# Recognizing an archaeal MoaD/ThiS protein with a nanobody

A protein surface that mixes hydrocarbon with charge poses two problems at once. A partner must cover the nonpolar side chains, yet replace the hydrogen bonds that neighbouring polar groups lose when water leaves. The target here, a MoaD/ThiS family protein from a Thorarchaeota archaeon, offered such a surface, with leucines and isoleucines lying among arginines and acidic residues. All structures and outcomes below were computed, and none was measured.

Target sequence: MSVTIILRGSIAVHVKLSRYDVEIGDDTILREVLQTLVGKFTEIQHFWSTPDLIDRDTLVLLNETDIGLTGGLDSKVSQGDIIIILPLVHGG

Starting nanobody: QVQLVESGGGLVQAGDSLRLSCAASGLTLSTYIMGWFRQAPGREREFVASIYRDKVLDYGTDSVKGRFAISRDNAKNTMYLQMNSLKPEDTAVYYCAAESILSPGEGYEYWGQGTQVTVSS

The two are predicted to dock like this:
């Protein structure tokens, strides 16, 4: 099972890929997905070392919904979910 | 059928302000990334600003970021670009555009016809 992470905006200029696939298990939450992202891809870790920094500095969407409406970093994720990370101008 | 129509351009003097409007029909602004672009004579089209829902995503340069403000009015289905402290180098045709949130970097799907902004010294 996996989810897709799409990076949009200015950060996409600084990374090698704009799309990342992250493997998930049953009962996976968004924090675990973002922890895998920053741990596995060194180009991402250069900008953010933790999921909390991503959530602070960006607008995170789960299936086009602001995660503030789905449980924040505790949002549950499922096979085929799309996570979009949109950096904000003021850094959050 | 999707249409984006820019308005509010014109001839102004350096230091003046203008507000551009982008009226949309056939789409709802909040479901797209909306952007402003400009093209000066002899130059490539360049990114100016973008917005998604109530969030400003980016500005093209530090000079624009300090002088221009992108916004929208959901009730009017209209996006705006407030341009302050205009300079002759801001002279360009300004375009609004829309793209799907799911299509990163593939390009904007819909474009307006453009509105001319001319800033004299």
């Amino acid at each position: 099972m996996s989810v897709t992470i799409i990076l949009r905006g200015s950060i996409a200029v600084h990374v090698k890929l704009s799309r990342y696939d992250v493997e998930i298990g049953d009962d996976t939450i968004l924090r675990e997905v973002l922890q895998t992202l920053v741990g596995k891809f060194t180009e991402i870790q250069h900008f953010w070392s933790t999921p909390d920094l991503i959530d602070r500095d960006t607008l995170v969407l789960l299936n086009e919904t602001d995660i503030g409406l789905t449980g924040g970093l505790d949002s549950k994720v499922s096979q085929g979910d799309i996570i979009i990370i949109l950096p904000l101008v003021h850094g959050g | 059928q999707v249409q984006l129509v820019e308005s509010g351009g014109g001839l102004v003097q350096a230091g003046d302000s203008l507000r551009l409007s982008c009226a949309a029909s056939g789409l709802t602004l909040s479901t797209y990334i909306m952007g402003w672009f400009r093209q000066a004579p002899g130059r490539e089209r360049e990114f100016v600003a973008s917005i998604y829902r109530d969030k400003v995503l980016d500005y093209g340069t530090d000079s624009v970021k300090g002088r221009f403000a992108i916004s929208r009015d959901n009730a009017k289905n209209t996006m705006y670009l407030q341009m302050n402290s205009l300079k002759p180098e801001d002279t360009a045709v300004y375009y609004c555009a829309a793209e799907s949130i799911l299509s990163p970097g593939e390009g904007y799907e819909y474009w307006g016809q453009g509105t001319q902004v001319t800033v004299s010294s």

Residues are numbered sequentially along each chain, not by an antibody scheme. Every substitution was made in the binder, within its three recognition loops (CDR1 to CDR3), and each design was compared with the running best.

## Design 1

Computed for Arg53 to Phe in CDR2, with Ile101 to Lys and Pro104 to Val in CDR3: weaker binding to the target. Neither the starting nanobody nor this variant could be placed reliably on the target, so contacts could not explain the loss. The start remained the running best.

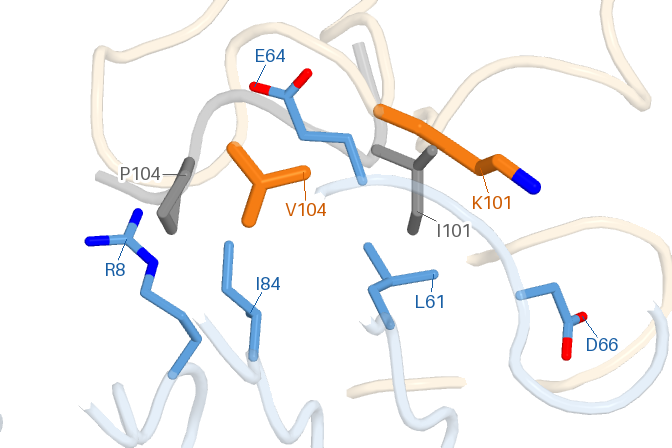
Ile101 to Lys and Pro104 to Val near target Arg8, Leu61 and Glu64, with old side chains gray, new ones orange and target residues blue. Each close-up shows one of several predicted models, with close polar atoms joined by dashes; some don't hold up in repeat predictions, and the text doesn't count them.

## Design 2

All told, the variant with Tyr52 to Glu in CDR2 and Ser103 to Gly in CDR3 was predicted to bind more weakly. It exchanged an aromatic ring for a charge and loosened a loop, but its position was again too uncertain to show which mattered. It was set aside.

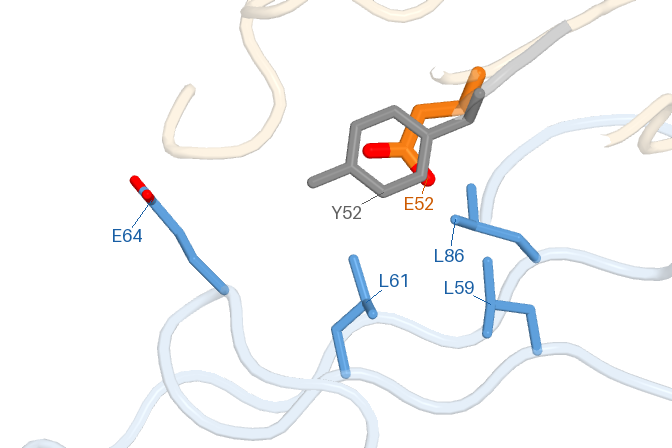
Tyr52 to Glu near target Leu59, Leu61, Glu64 and Leu86.

## Design 3

The predicted outcome of Ile33 to Phe in CDR1 and Lys55 to Tyr in CDR2 was improved engagement. A defined complex now emerged. Phe33 lay against target Ile6 and Arg8, and Tyr55 covered target Leu59, Leu61 and Leu86. An aromatic ring plausibly suited that leucine cluster better than a charged lysine, although the substitutions were not tested separately. This became the running best.

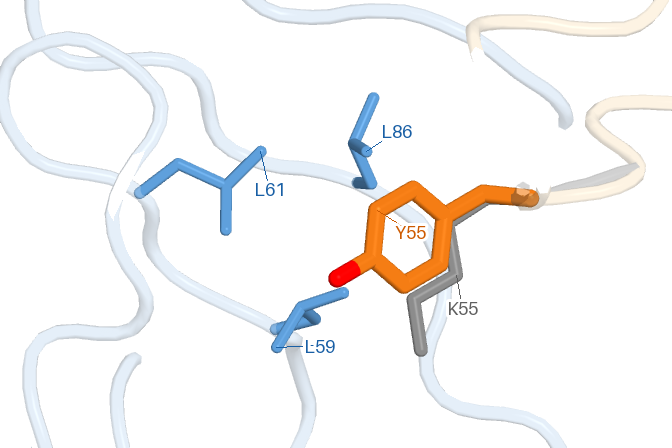
Lys55 to Tyr beside target Leu59, Leu61 and Leu86.

## Design 4

With Arg53 to Lys in CDR2 and Glu99 to Trp in CDR3, modelled engagement faded. In the running best, Arg53 formed a salt bridge with target Glu64 and a hydrogen bond to its backbone, while Glu99 paired with target Arg8. Tryptophan could not replace that charge pair, and lysine offered fewer hydrogen-bond donors than arginine. The variant had no dependable placement and was dropped.

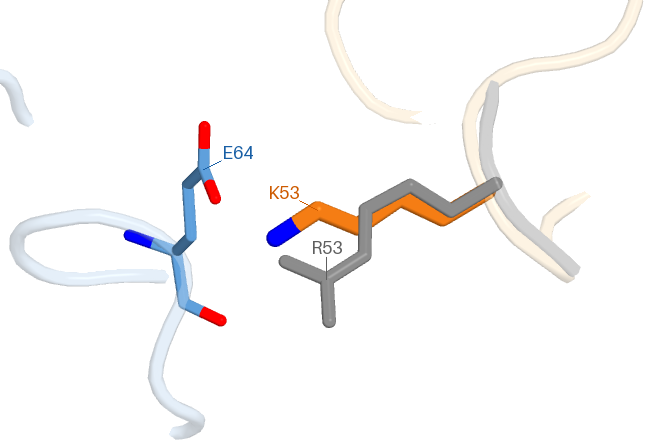
Arg53 to Lys near target Glu64, with the variant laid onto the earlier pose.

## Design 5

Arg53 to His, again with Glu99 to Trp, seemed to hurt predicted binding greatly. Once more no clear complex formed. Only position 53 distinguished this design from the previous one, so the larger loss suggested that a long, positive side chain served better near target Glu64 than a short, mostly neutral one. Design 3 stood.

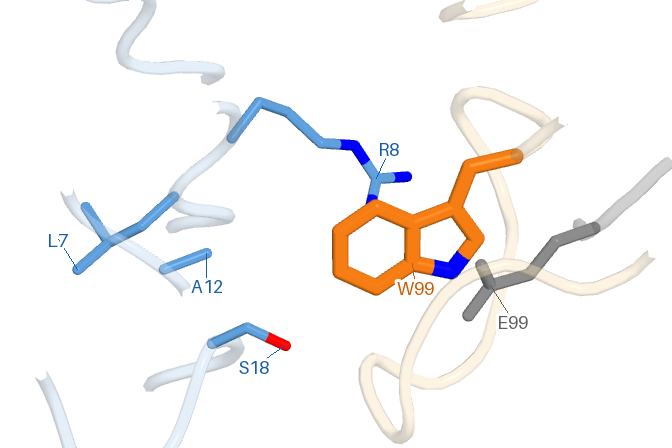
Glu99 to Trp near target Leu7, Arg8, Ala12 and Ser18.

## Design 6

After Phe33 to Ile in CDR1, Asp58 to Glu in CDR2 and Leu102 to Thr in CDR3, the binder was predicted to hold the target far more tightly than the running best did. Asp58 had only grazed target Gly9 and Ser10. Glu58, one methylene longer, hydrogen-bonded to both the side chain and backbone of Ser10 and rested against Pro87. The restored Ile33 kept target Arg8 but not Ile6. Thr102 made only light contacts, giving up leucine's contact with target Ile82 and its backbone bond to Arg19.

The binder also shifted. Tyr55 left target Leu86 and gained Leu88 and a hydrogen bond to Asp66, while Val56 paired backbones with target Val89. The gain may have come from this whole rearrangement, and all three substitutions were carried forward.

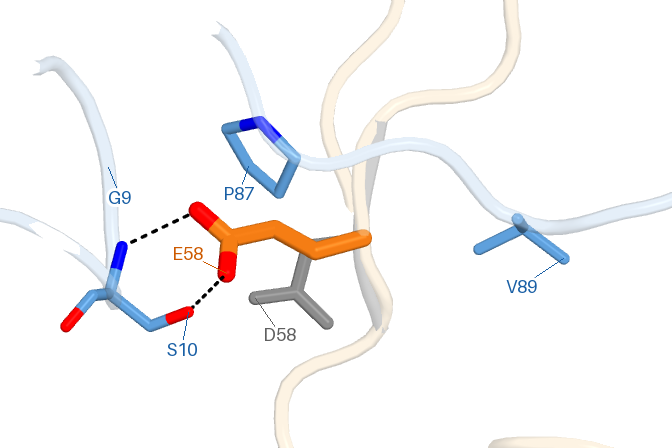
Asp58 to Glu beside target Gly9, Ser10, Pro87 and Val89.

## Design 7

Computed for Ile101 to Leu, Pro104 to Glu and Glu106 to Pro, all in CDR3: tighter binding. Leu101 kept isoleucine's contacts with target Leu61, Glu64, Ile84 and Leu86, and its backbone bond to Arg8. Where Pro104 had skimmed target Ser18, Glu104 formed a salt bridge with Arg19. Pro106 brushed target Arg8, whereas Glu106 had made no lasting contact.

Thr102 and Ser103 also gained backbone bonds to target Arg19, and Thr102 settled against Ile6. Moving the proline may have reshaped the loop to fit. This became the running best.

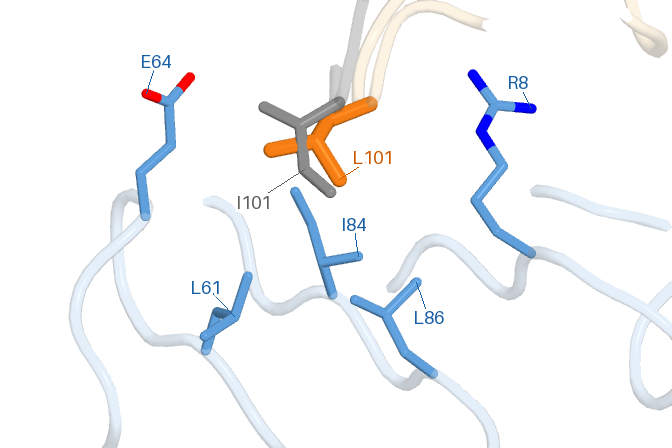
Ile101 to Leu among target Arg8, Leu61, Glu64, Ile84 and Leu86.

## Design 8

All told, the variant with Leu57 to Val in CDR2 and Thr102 to Ala in CDR3 was predicted to bind far more weakly. Leu57 had lain against target Leu86 and Pro87 and paired backbones with Leu88 and Val89; valine kept only Leu86. Ala102 lost threonine's close fit against target Ile6 and its backbone bond to Arg19. Smaller side chains thus apparently cost backbone bonds as well as nonpolar contact. Neither was kept.

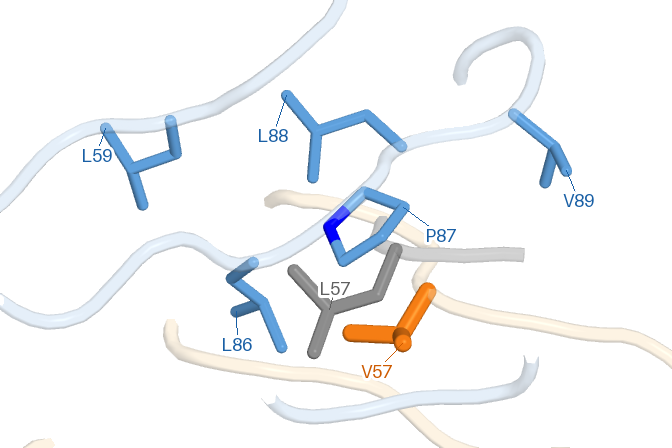
Leu57 to Val near target Leu86, Pro87, Leu88 and Val89.

## Design 9

The predicted outcome of Thr28 to Ser in CDR1 and Gly105 to Glu in CDR3 was an improvement. Direct contacts did not explain it: position 28 made no steady contact, and position 105 only skimmed target Arg8, before and after. Neighbouring Pro106, however, now sat against target Arg8 and Ser18. Replacing a flexible glycine may have steadied the loop. Both substitutions entered the running best.

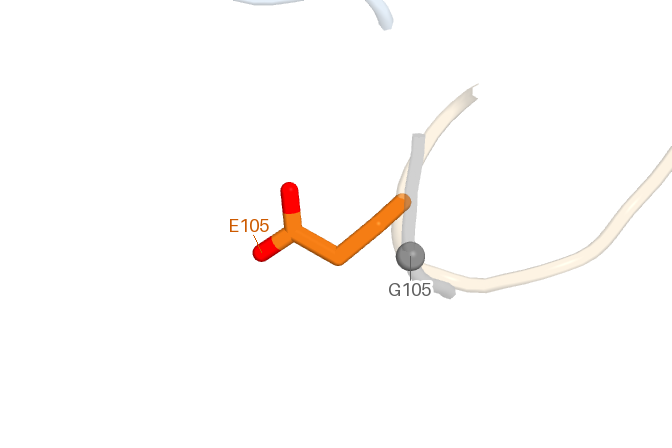
Gly105 to Glu, with no target residue close enough to be drawn.

## Design 10

With Tyr52 to Phe in CDR2 and Ser100 to Gly in CDR3, modelled engagement remained about steady. Either ring at position 52 covered target Leu61 and Leu86, and position 100 bonded to target Arg8 through its backbone, which glycine retained. Both lost hydroxyls appeared dispensable. The running best was unchanged.

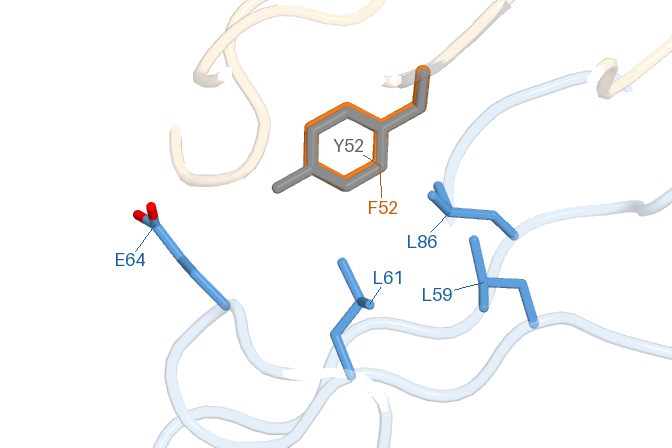
Tyr52 to Phe beside target Leu59, Leu61, Glu64 and Leu86.

## Design 11

Leu29 to Ile in CDR1, together with Tyr52 to Phe, seemed to do little to predicted binding. Position 29 had no persistent target contact in either form, and Phe52 again met target Leu61 and Leu86. This supported the inference that the ring did the work at position 52. The variant was not adopted.

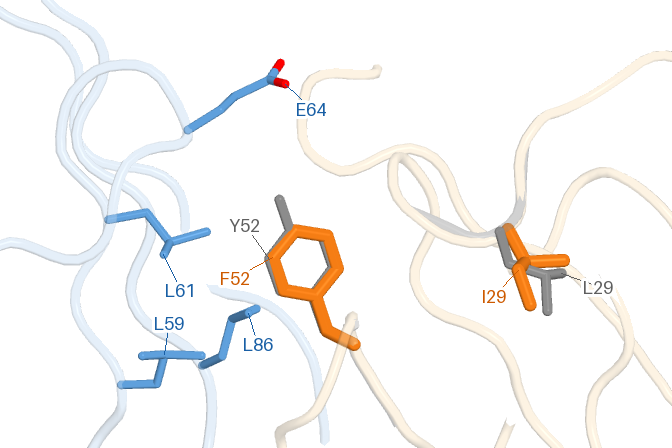
Tyr52 to Phe and Leu29 to Ile, shown with target Leu59, Leu61, Glu64 and Leu86.

## Design 12

After Ile33 to Thr in CDR1 and Leu101 to Arg in CDR3, the binder was predicted to hold on far more loosely than the running best did. Thr33 lost isoleucine's contact with target Arg8. Arg101 gained a salt bridge with target Glu64 but let go of Leu86. Ser100 and Ser103 each lost a hydrogen bond to target Arg8, and Thr102 slipped off Ile6. The new charge pair apparently could not repay these losses, and the design was dropped.

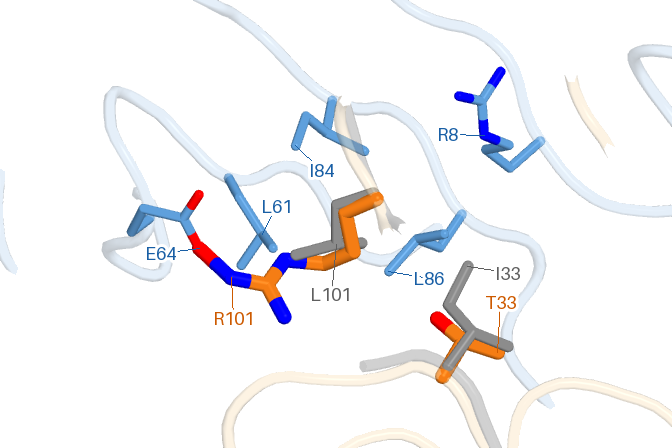
Leu101 to Arg and Ile33 to Thr near target Arg8, Glu64, Ile84 and Leu86.

## Design 13

Computed for Glu58 to Lys in CDR2, with Leu101 to Ile and Thr102 to Phe in CDR3: far weaker binding. Lysine could not accept hydrogen bonds from target Ser10 as glutamate could, and phenylalanine may have crowded threonine's place against target Ile6 and Ile82. Without a trustworthy model of the complex, these remained conjectures. None of the three was kept.

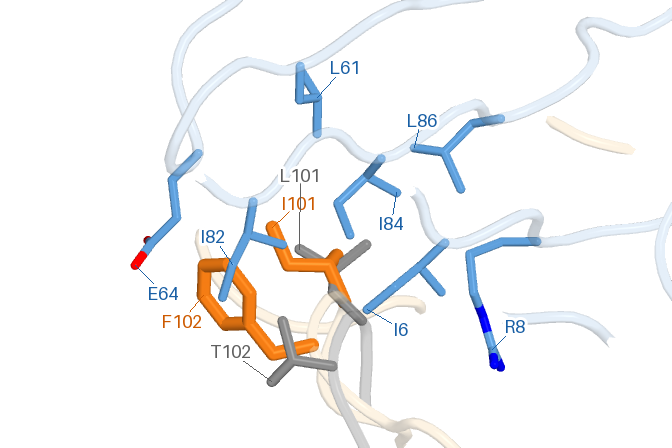
Leu101 to Ile and Thr102 to Phe near target Ile6, Arg8, Ile82 and Ile84.

## Design 14

All told, the variant with Val56 to Lys and Leu57 to Asp in CDR2 and Pro106 to Arg in CDR3 was predicted to bind far more weakly. Lys56 kept the backbone bond to target Val89 but lost the nonpolar contact. Asp57 abandoned target Leu86, Pro87 and Leu88 to hydrogen-bond with Ser10, which Glu58 released. Arg53 lost its bond to target Glu64.

Arg106 traded proline's contacts with target Arg8 and Ser18 for bonds to the backbones of Ala12, Val15 and Lys16. These new polar contacts seemingly could not offset the disruption of CDR2, and the design was set aside.

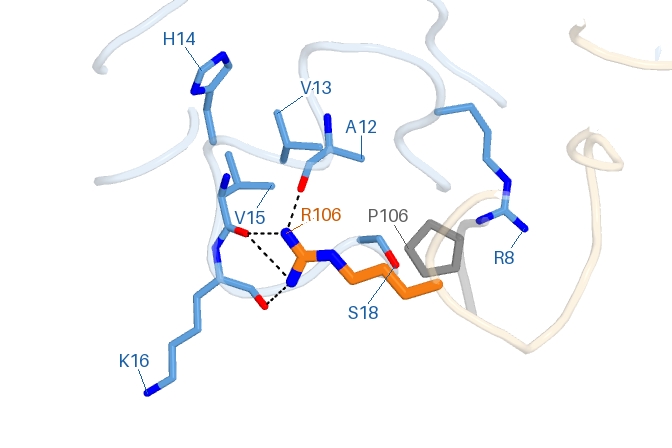
Pro106 to Arg near target Arg8, Ala12, Val15, Lys16 and Ser18.

## Design 15

The predicted outcome of Ile33 to Trp in CDR1, Val56 to Ile in CDR2 and Ser103 to Glu in CDR3 was a large loss. Ile33 and Ser103 had both engaged target Arg8, and Val56 had rested on Val89. Each replacement was bigger, so crowding was plausible, but the binder's position was too doubtful to confirm it. The running best stood.

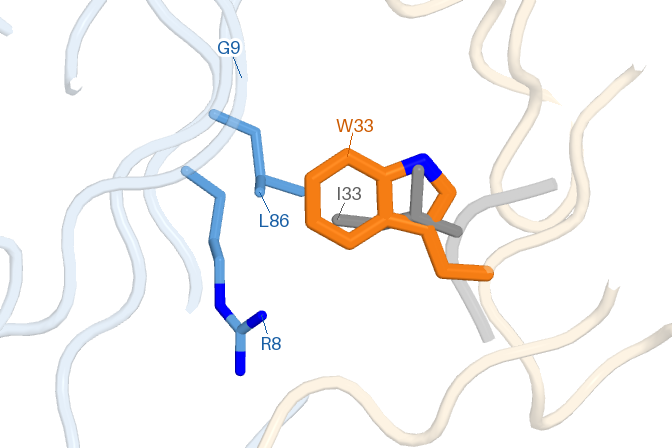
Ile33 to Trp near target Arg8, Gly9 and Leu86.

## Design 16

With Ile33 to Val in CDR1 and Tyr55 to Leu in CDR2, modelled engagement faded sharply. Val33 touched target Leu86 instead of Arg8. Tyr55 had spanned target Leu59, Asp66 and Leu88, but leucine kept only Leu59 and had no hydroxyl for Asp66. Leu57 also lost its backbone bond to target Leu88. Hydrophobicity alone seemed insufficient at position 55, though Val33 may have shared the cost. Neither was kept.

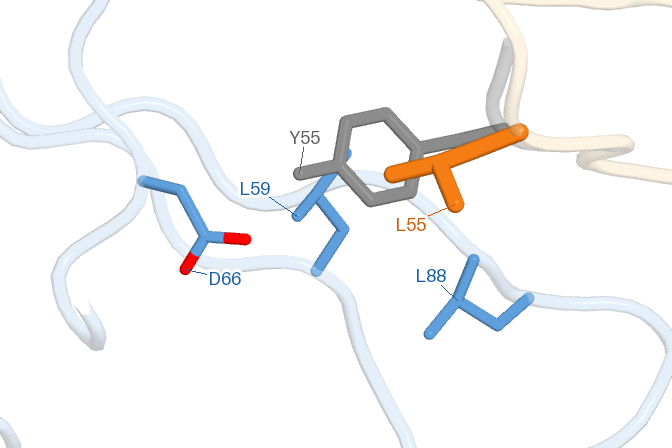
Tyr55 to Leu beside target Leu59, Asp66 and Leu88.

## Design 17

Ser28 to Thr in CDR1 and Leu101 to Ile in CDR3 seemed to hurt predicted binding. Position 28 still made no steady contact. Ile101 kept target Glu64 and Ile84 but lost Leu86 and the backbone bond to Arg8. Thr102 left target Ile6, although Glu104 regained a salt bridge with Arg19. Isoleucine had made leucine's contacts in Design 6, so any penalty for its branching probably depended on the surrounding loop. The variant was not kept.

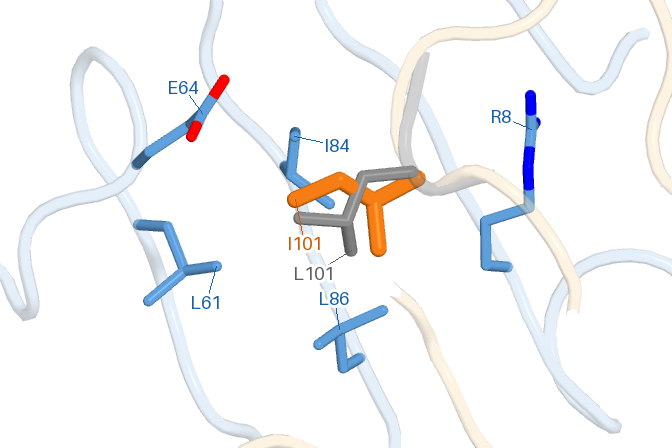
Leu101 to Ile among target Arg8, Leu61, Glu64, Ile84 and Leu86.

## What the target asked of a binder

Design 9 was the best overall, with a confidently modelled interface and far stronger predicted binding than the start.

Final nanobody: QVQLVESGGGLVQAGDSLRLSCAASGLSLSTYIMGWFRQAPGREREFVASIYRDYVLEYGTDSVKGRFAISRDNAKNTMYLQMNSLKPEDTAVYYCAAESLTSEEPGYEYWGQGTQVTVSS

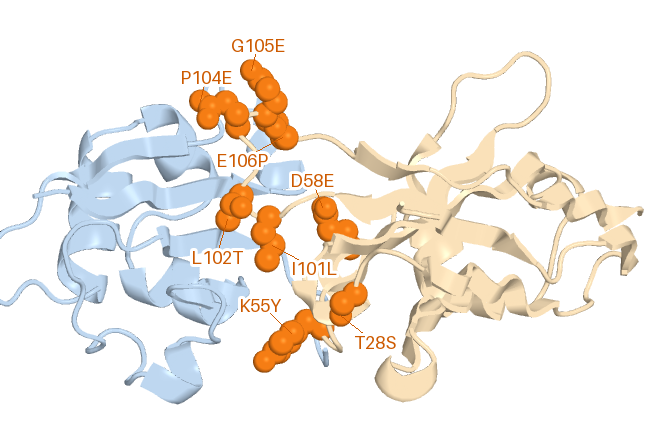
The final complex, with the target pale blue, the binder pale orange and side chains that differ from the start as orange spheres.

In CDR2, the predictions favored an aromatic ring at position 52 over target Leu61 and Leu86, and a tyrosine at 55 to cover Leu59 and Leu88 while bonding to Asp66. Nonpolar Val56 and Leu57 accompanied backbone pairing with target Val89 and Leu88. Glu58 had the reach for target Ser10, and Arg53 bonded to the backbone of Glu64.

Around target Arg8, they favored Ile33, an acidic Glu99, hydrogen bonds from binder residues 100, 101 and 103, and Pro106. Leu101 covered target Ile84 and Leu86, while the modestly sized Thr102 fitted against Ile6 and Ile82 and bonded to Arg19 through its backbone.

The predictions disfavored designs that placed charges at nonpolar positions 56, 57 or 101, trimmed 55, 57 or 102, put tryptophan at 33 or 99, or removed the acid at 58. Because substitutions came in groups, these warnings apply most firmly to the combinations tried. New polar contacts were no guarantee of a predicted gain when nonpolar cover and existing hydrogen bonds were lost.